# An antibody Fv against ketohydroxyglutarate aldolase

The target, ketohydroxyglutarate aldolase from Actinokineospora (possibly one domain of it): MSEDPVERVLVVLADSGLARLPEVVAGLEAAGLRVDEVLDSVGVISGAVAVDAVSALAEVDGVEAIEPITTFQLPEPGSDVQ

The starting Fv: VH: QVQLTESGPGLVAPSQSLSITCTVSGFSLEFSQVHWVRQPPGKGLEWLVVIGSDDNKDYNSALKSRLSISKDNSKSQVFLKMNSLQTDDTAMYYCARGYAMDYWGQGTTLTVSS VL: DIELTQSPATLSVTPGDSVSLSCRASQSVSSFLHWYQQKSHESPRLLIKYANIRESGIPSRFSGSGSGTDFTLSINSVETEDFGMYFCQQNQTPPWTFGGGTKLEIK

The two are predicted to dock like this:
């Protein structure tokens, strides 16, 4: 891993963030999130971010929590997980 | 700098299969998704498939039975296969990075002709 | 599938004119609507993401507006390098779909 390690995260949205979802997505991107999926029905955004930028994600208006995605020992059927 | 480069066979006979490769640099496939999009000559863009950073895949349902996608993170390559080619599969084929498709390759032309 | 209808199909203008290009979705895409420019013999280039966020490096004469089903790309004072095709694209609901495009051409 490089000296700027990258972490996969789930961004959990507050109700106020769900009401402004595209704005929150754009704010997260500006804070350094590489968005993978926007799951508006469950109120989460998945993606990757430099570890030292995780705190900036948490300060985006509409974000309730940032949760790391740290377990990949159970791949979905048909996927290659590494 | 982010780059995507497509490579493929150029000319293929009907009923055969397409295999094309997208080689990427300047980002990791472990942390970004890649799409395939095609454009027939003089026509608009058609989304084909995406492979996510976690190898999750989603397909254009109209083409799903003929498409497969895979990747090799260590080689920075994404592979598209399309079976049962017909002349109306003739198009420019692009790979593109990201949820909003912010970087595109230059494309590779596929001609399906006898 | 969500259909995106772009109008007009062709827009003929003189450099310096200001123009608006329309994209209408068959059902709401919220603000998950993006605009691309494609010049002759080139790949698409992202201009506007999430309806109204200009991509880095895109000139300020480009702007986007709208939400739900009706979206507009505006170009203030068209320059000669702006002629080409413009596509909208939605990623609210799979499959991702593109509009049919608007050709911006010199009058």
């Amino acid at each position: 891993m490089s000296e700027d390690p990258v972490e996969r995260v789930l961004v959990v949205l507050a109700d106020s963030g769900l009401a402004r979802l595209p704005e929150v997505v754009a704010g997260l991107e500006a804070a350094g999130l590489r968005v993978d999926e926007v799951l508006d029905s469950v109120g989460v955004i998945s993606g990757a971010v430099a570890v030292d930028a995780v705190s900036a994600l948490a300060e985006v208006d509409g974000v309730e929590a940032i949760e790391p995605i740290t377990t990949f020992q159970l791949p979905e059927p048909g996927s290659d997980v590494q | 700098q982010v780059q995507l480069t497509e490579s493929g066979p150029g000319l293929v006979a009907p009923s055969q299969s397409l295999s094309i490769t997208c080689t990427v640099s300047g980002f990791s496939l472990e942390f970004s998704q890649v799409h395939w999009v095609r454009q027939p000559p003089g026509k608009g863009l058609e989304w084909l498939v995406v492979i996510g950073s976690d190898d999750n895949k989603d397909y254009n349902s109209a083409l799903k039975s003929r498409l497969s996608i895979s990747k090799d993170n260590s080689k920075s390559q994404v592979f598209l296969k399309m079976n049962s080619l017909q002349t109306d599969d003739t198009a420019m084929y692009y790979c593109a990075r990201g949820y909003a498709m912010d970087y595109w390759g230059q494309g590779t032309t596929l001609t399906v002709s006898s | 599938d969500i259909e995106l209808t772009q109008s007009p199909a062709t827009l003929s203008v003189t450099p310096g004119d200001s123009v608006s290009l329309s994209c209408r979705a068959s059902q709401s895409v919220s603000s998950f609507l993006h605009w691309y420019q494609q010049k002759s013999h080139e790949s698409p280039r992202l201009l506007i993401k999430y309806a109204n966020i200009r991509e880095s490096g895109i000139p300020s004469r480009f702007s986007g507006s709208g939400s739900g089903t009706d979206f507009t790309l505006s170009i203030n004072s068209v320059e000669t390098e702006d002629f080409g095709m413009y596509f909208c694209q939605q990623n609210q609901t799979p499959p991702w779909t593109f509009g049919g495009g608007t050709k911006l051409e010199i009058k």

The site combined a helix running through Leu21, Pro22, Glu23, Val25, Ala26 and Glu29 with strand residues Val6, Arg8, Arg34 to Val38 and Ala48, plus Asp40 in a loop. Antibody residues are marked VH or VL and numbered sequentially along each chain; unmarked residues belong to the target.

Every structure here was generated by a model, and every effect on binding was predicted from those structures, not measured. Each round mutated the best design so far, called the parent.

## VL CDR2 and VH CDR1

Round 1 changed VL tyrosine 50 to arginine. The starting Fv had no reliable pose, so the tyrosine's contacts were unknown. Against the parent, the variant was predicted to bind more weakly. It had no reliable pose either, leaving no structural explanation.

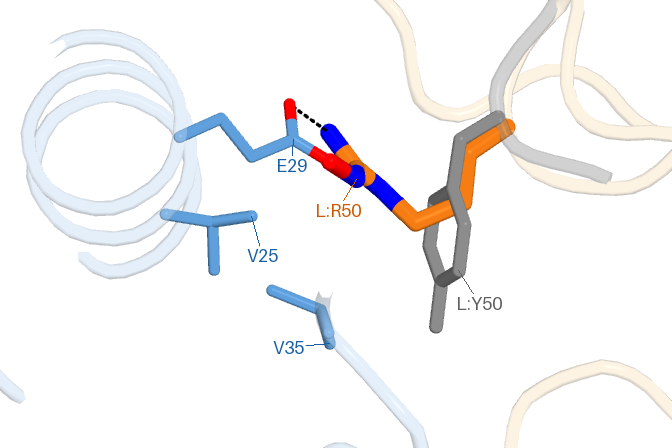
VL tyrosine 50 to arginine near Val25, Glu29 and Val35, with the parent overlaid on the new pose, the old side chain gray, the new one orange and target residues blue. Dashes in these pictures mark polar contacts in a single prediction; some don't hold up in repeat predictions, and the text doesn't count them.

Round 2 changed VL isoleucine 53 to glutamine, in the same loop and again with no known contacts. Carrying this polar side chain, the Fv formed a weaker modelled interaction than the parent. Its placement remained uncertain.

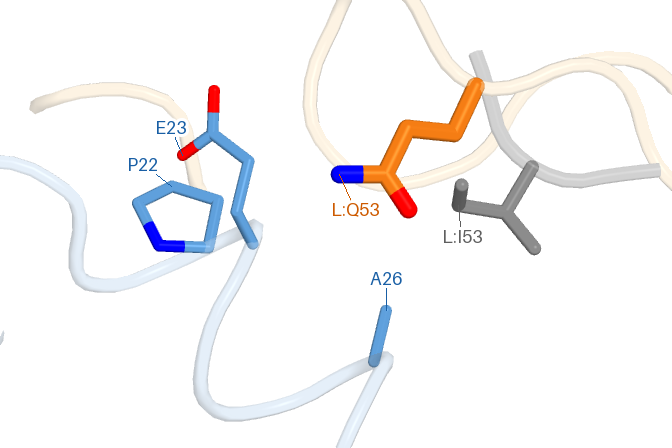
VL isoleucine 53 to glutamine, with Pro22, Glu23 and Ala26.

Round 3 changed VH phenylalanine 31 to isoleucine, trading a CDR1 ring of unknown contacts for a branched side chain. The predicted grip was looser than before, and there was still no dependable pose to interpret.

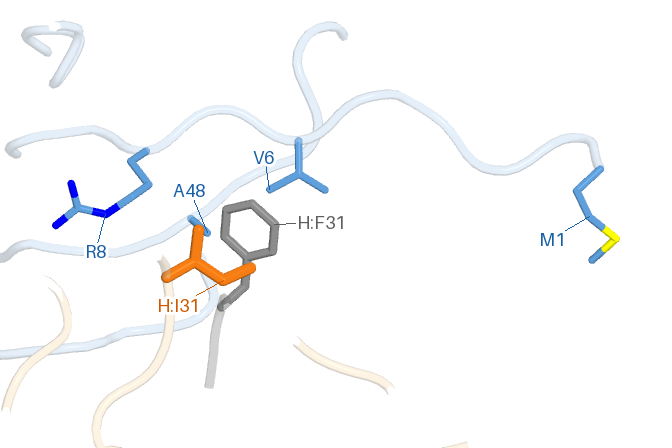
VH phenylalanine 31 to isoleucine, with Val6, Arg8 and Ala48.

Round 4 changed the neighboring VH serine 32 to asparagine, likewise without known contacts. Edited this way, the Fv was expected to bind more strongly, and it became the parent. A confident pose emerged, in which VH Asn32 lay against Arg34 and hydrogen-bonded to it. The amide probably reached a partner that the shorter serine could not hold.

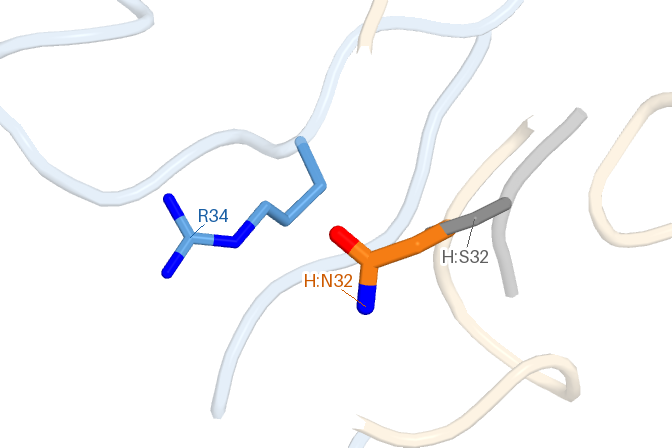
VH serine 32 to asparagine, with Arg34.

## The helix face and the strands beside it

Round 5 changed VL tyrosine 50 to lysine. In the new parent, the tyrosine rested on Val25, Ala26 and Glu29 and hydrogen-bonded to Glu29. The mutation was predicted to be strongly affinity-reducing, and the pose became uncertain. Lysine might seem a natural partner for glutamate, but neither it nor arginine had helped, suggesting that charge could not replace a flat ring on this helix.

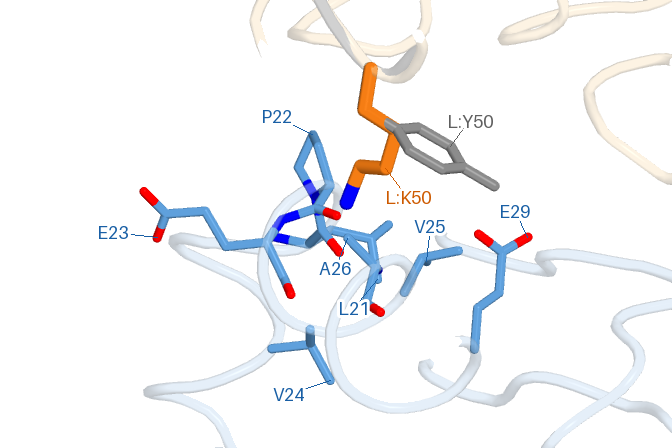
VL tyrosine 50 to lysine, overlaid on the parent's pose, with Val25, Ala26 and Glu29 among the helix residues.

Round 6 combined VH phenylalanine 31 to isoleucine, VH arginine 97 to alanine and VL tyrosine 50 to phenylalanine. VH Phe31 had packed against Val6 and Ala48, VH Arg97 in CDR3 had sat near the like-charged Arg34, and VL Tyr50 had held the helix. Computed binding went down sharply, and no reliable pose remained. Losing a ring and a hydroxyl may have outweighed any relief of repulsion, but the three effects could not be separated.

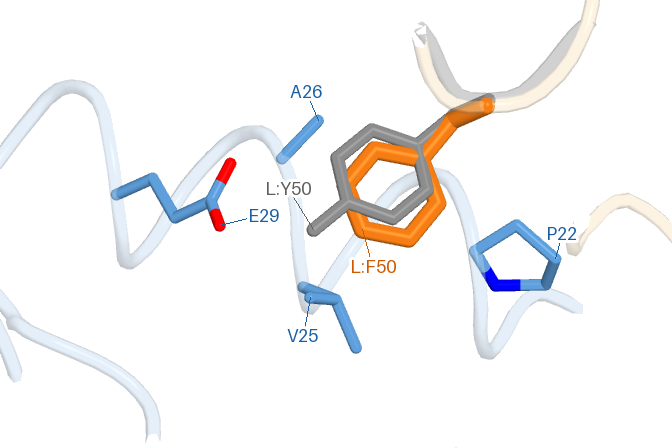
VL tyrosine 50 to phenylalanine, overlaid on the parent's pose, with Pro22, Val25, Ala26 and Glu29.

Round 7 changed VH tyrosine 99 to phenylalanine. This CDR3 residue had lain on Val35 and Val38. Compared with the parent, the variant was predicted to bind far more weakly, and it could not be placed confidently. Only a hydroxyl had been removed, so the packing contacts alone did not explain the loss.

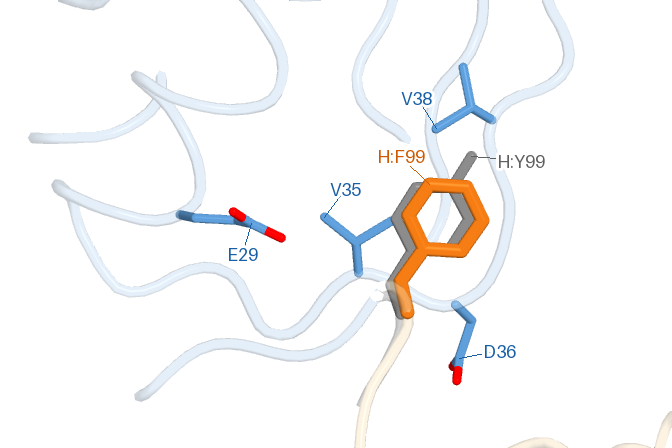
VH tyrosine 99 to phenylalanine, overlaid on the parent's pose, with Glu29, Val35, Asp36 and Val38.

Round 8 combined VH serine 28 to arginine, VH serine 53 to threonine and VL serine 30 to leucine. VH Ser28 had made no lasting contact, and VL Ser30 had only grazed Pro22. VH Ser53, in CDR2, had hydrogen-bonded through its backbone to Arg8 and Asp36, with another bond to Asp36. The modelled interaction was much weaker than the parent's, and the pose was unresolved. All three replacements added bulk, so crowding was possible, though none could be singled out.

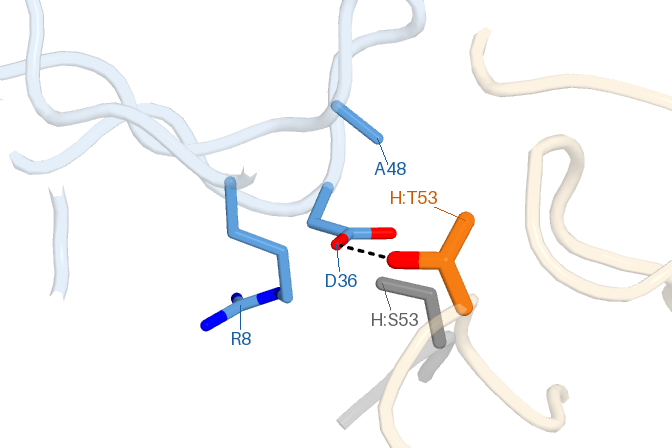
VH serine 53 to threonine, with Arg8, Asp36 and Ala48.

Round 9 changed VH tyrosine 99 to glutamate, again at the contact with Val35 and Val38. The predicted grip was far looser, with no dependable pose. A carboxylate is a poor match for valines flanked by acidic residues. Since phenylalanine had also fared badly, the position seemed to need both ring and hydroxyl.

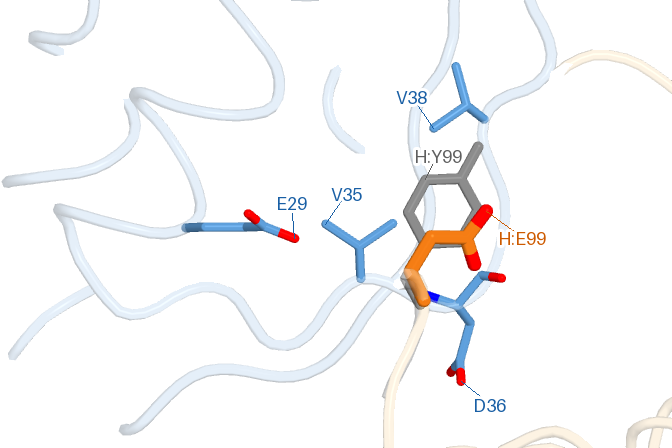
VH tyrosine 99 to glutamate, overlaid on the parent's pose, with Glu29, Val35, Asp36 and Val38.

Round 10 combined VH glutamine 33 to isoleucine, VH serine 53 to alanine and VL phenylalanine 32 to tryptophan. VH Gln33 had hydrogen-bonded to the Asp36 backbone, VH Ser53 had bonded to Arg8 and Asp36, and VL Phe32 in CDR1 had covered Leu21, Pro22, Val25 and Val38. With these mutations, the Fv was expected to bind much less strongly, and its pose was uncertain. Removing two polar side chains beside Asp36 was a plausible cause, though an unproven one.

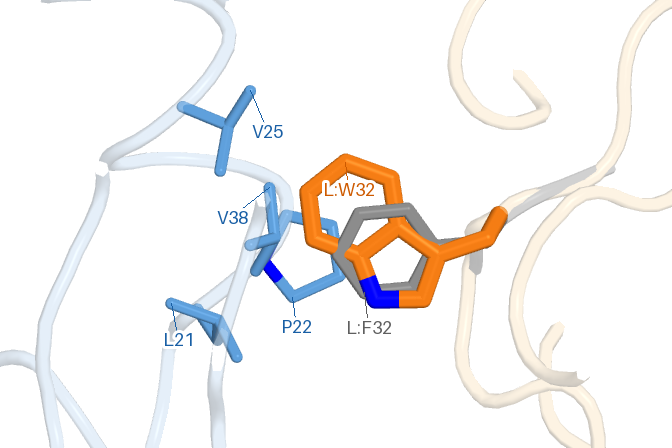
VL phenylalanine 32 to tryptophan, overlaid on the parent's pose, with Leu21, Pro22, Val25 and Val38.

## Around Asp36, Arg8 and Val38

Round 11 changed VH glycine 52 to glutamine, at a CDR2 position that had just brushed Asp36. The mutation was predicted to be affinity-enhancing and was carried forward. VH Gln52 packed against Asp36 and Glu37, probably filling empty space without bringing more negative charge to these acids.

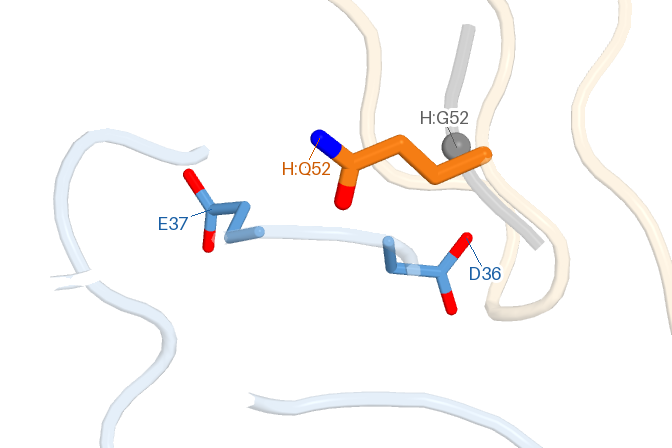
VH glycine 52 to glutamine, with Asp36 and Glu37.

Round 12 changed VH glutamate 30 to glutamine. The backbone of this CDR1 residue had hydrogen-bonded to Arg8. Computed binding went down, so the parent stayed. The pose shifted, leaving VH Gln30 only in faint contact with Arg8. VH Phe31 gained Arg8 but lost Arg34, VH Asp54 lost Arg8, and VL Tyr50 lost Pro22. Glutamine has the same backbone, so the negative charge may have helped hold the loop near the arginine.

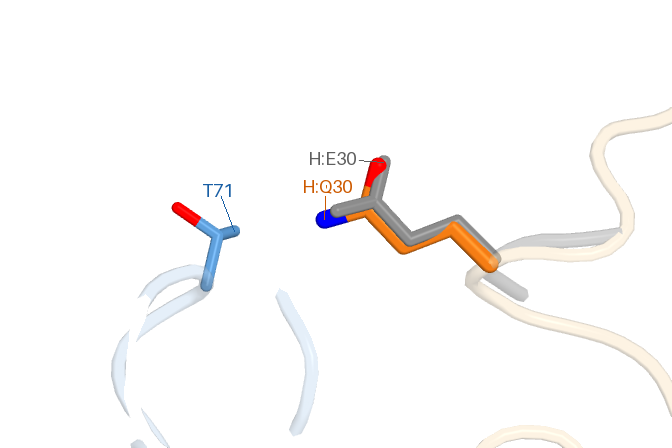
VH glutamate 30 to glutamine, with the parent overlaid on the new pose and Thr71 drawn.

Round 13 changed VL phenylalanine 32 to tryptophan, this time alone. In the current parent, the ring touched Leu21, Pro22 and Val38. The variant was predicted to bind more tightly and became the parent. VL Trp32 covered Leu21, Val25 and Val38 and hydrogen-bonded to Asp40. As the pose shifted, VH Tyr99 gained Glu37 and VL Ile53 gained Ala26, while VL Gln92 lost its bond to Asp40.

The indole likely suited a hydrophobic patch with an acidic edge because it offers both a broad face and an NH donor. This pointed to the VH mutations as the trouble in round 10, although the parent had changed since then.

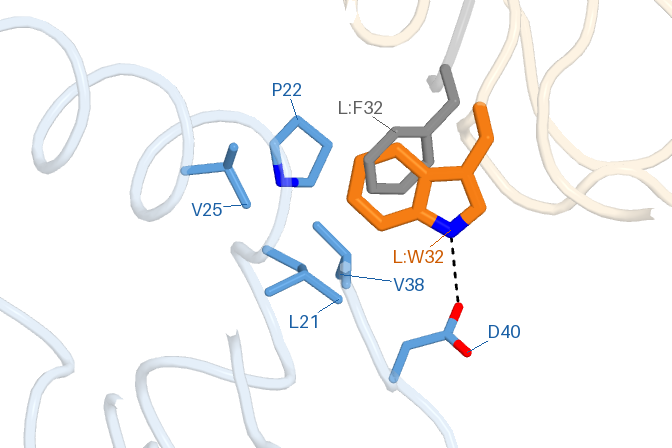
VL phenylalanine 32 to tryptophan, with Leu21, Pro22, Val25, Val38 and Asp40.

## VH CDR1 and the two CDR2 loops

Round 14 changed VH phenylalanine 31 to threonine. The ring now lay against Val6, Arg34, Val49 and Ala50. Carrying threonine, the Fv formed a far weaker modelled interaction. It adopted a different pose, with VH Thr31 on Leu21, Pro22, Val25 and Val38, the patch VL Trp32 had occupied. Together with the isoleucine result, this suggested that the ring anchored VH on the strands in a way smaller, branched residues could not.

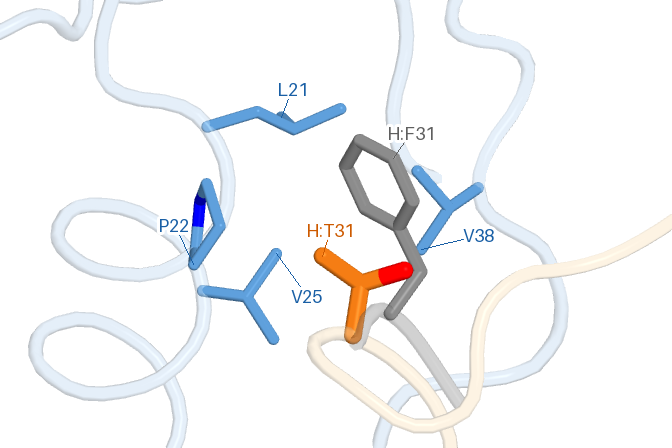
VH phenylalanine 31 to threonine, with the parent overlaid on the new pose and Leu21, Pro22, Val25 and Val38 drawn.

Round 15 combined VH phenylalanine 31 to glutamine, VH serine 53 to histidine and VL isoleucine 53 to serine. VH Phe31 had packed as just described, VH Ser53 had hydrogen-bonded to Arg8 and Asp36, and VL Ile53 had rested on Pro22, Glu23 and Ala26. The predicted grip was much looser, and no confident pose survived. Making two hydrophobic contacts polar may have been responsible, but the histidine could also have contributed.

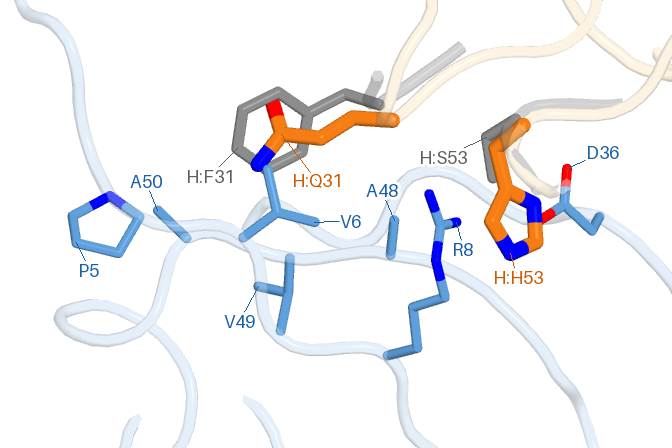
VH phenylalanine 31 to glutamine and VH serine 53 to histidine, overlaid on the parent's pose, with Val6, Arg8, Asp36, Ala48, Val49 and Ala50.

Round 16 combined VH serine 53 to glycine, VL asparagine 52 to arginine and VL tryptophan 96 to arginine. VH Ser53 had bonded to Arg8 and Asp36, VL Asn52 in CDR2 had skimmed Pro22, and VL Trp96 in CDR3 had made no persistent contact. So edited, the Fv was expected to bind more strongly, and all three mutations were kept.

VL Arg52 packed against Pro22 and formed a salt bridge with Glu23. VH Gly53 only grazed Arg8, and VL Arg96 made no steady contact. At Asp36, VH Gln33 lost a hydrogen bond, VH Gln52 lost its packing, and VH Asp54 was no longer close enough for a like-charge clash. The salt bridge and reduced repulsion were plausible gains, but no mutation was tested alone.

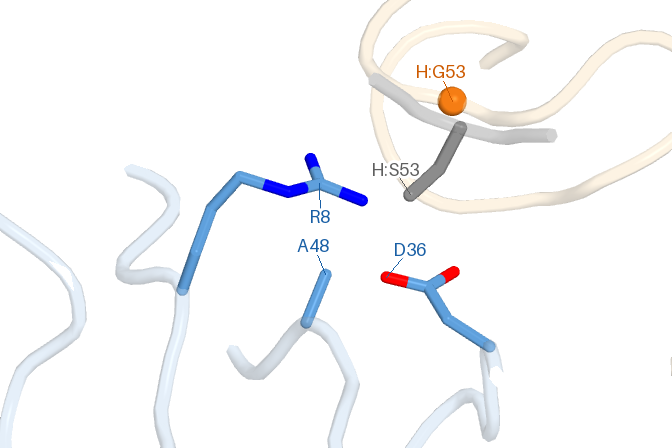
VH serine 53 to glycine, with Arg8, Asp36 and Ala48.

## What the target wants from a binder

The round 16 design was the best overall: VH: QVQLTESGPGLVAPSQSLSITCTVSGFSLEFNQVHWVRQPPGKGLEWLVVIQGDDNKDYNSALKSRLSISKDNSKSQVFLKMNSLQTDDTAMYYCARGYAMDYWGQGTTLTVSS VL: DIELTQSPATLSVTPGDSVSLSCRASQSVSSWLHWYQQKSHESPRLLIKYARIRESGIPSRFSGSGSGTDFTLSINSVETEDFGMYFCQQNQTPPRTFGGGTKLEIK

It carried VH Asn32, Gln52 and Gly53 and VL Trp32, Arg52 and Arg96. It had a confident modelled interface and was predicted to bind far better than the starting Fv.

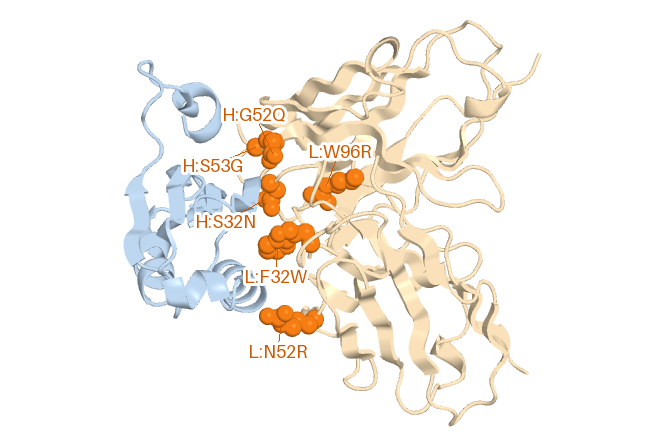
The final complex, with the target pale blue, the binder pale orange and the mutated side chains as orange spheres.

The predictions favored four aromatic anchors. VH Phe31 covered Val6 and Ala48. VH Tyr99 lay along Val35 to Val38 and hydrogen-bonded to the Val38 backbone, a possible reason phenylalanine could not replace it. VL Trp32 joined packing on Leu21 and Val38 with a bond to Asp40, and VL Tyr50 lay on the helix while bonding to Glu29.

Around these anchors, they favored amides at VH 32 and 52, an acid at VH 30 and a hydrophobic residue at VL 53. VH Gln33 bonded to the backbone of Val35 and Asp36, while VL Lys49 and Arg52 paired with Glu29 and Glu23, though these three positions were never varied alone. VH Arg97 remained near Arg34, a possible repulsion left unresolved.

The predictions argued against shrinking the aromatic anchors, removing the VH Tyr99 hydroxyl, or replacing either tyrosine with a charged residue. Positive charge appeared to fit beside the rings, facing the helix glutamates, but not in place of them.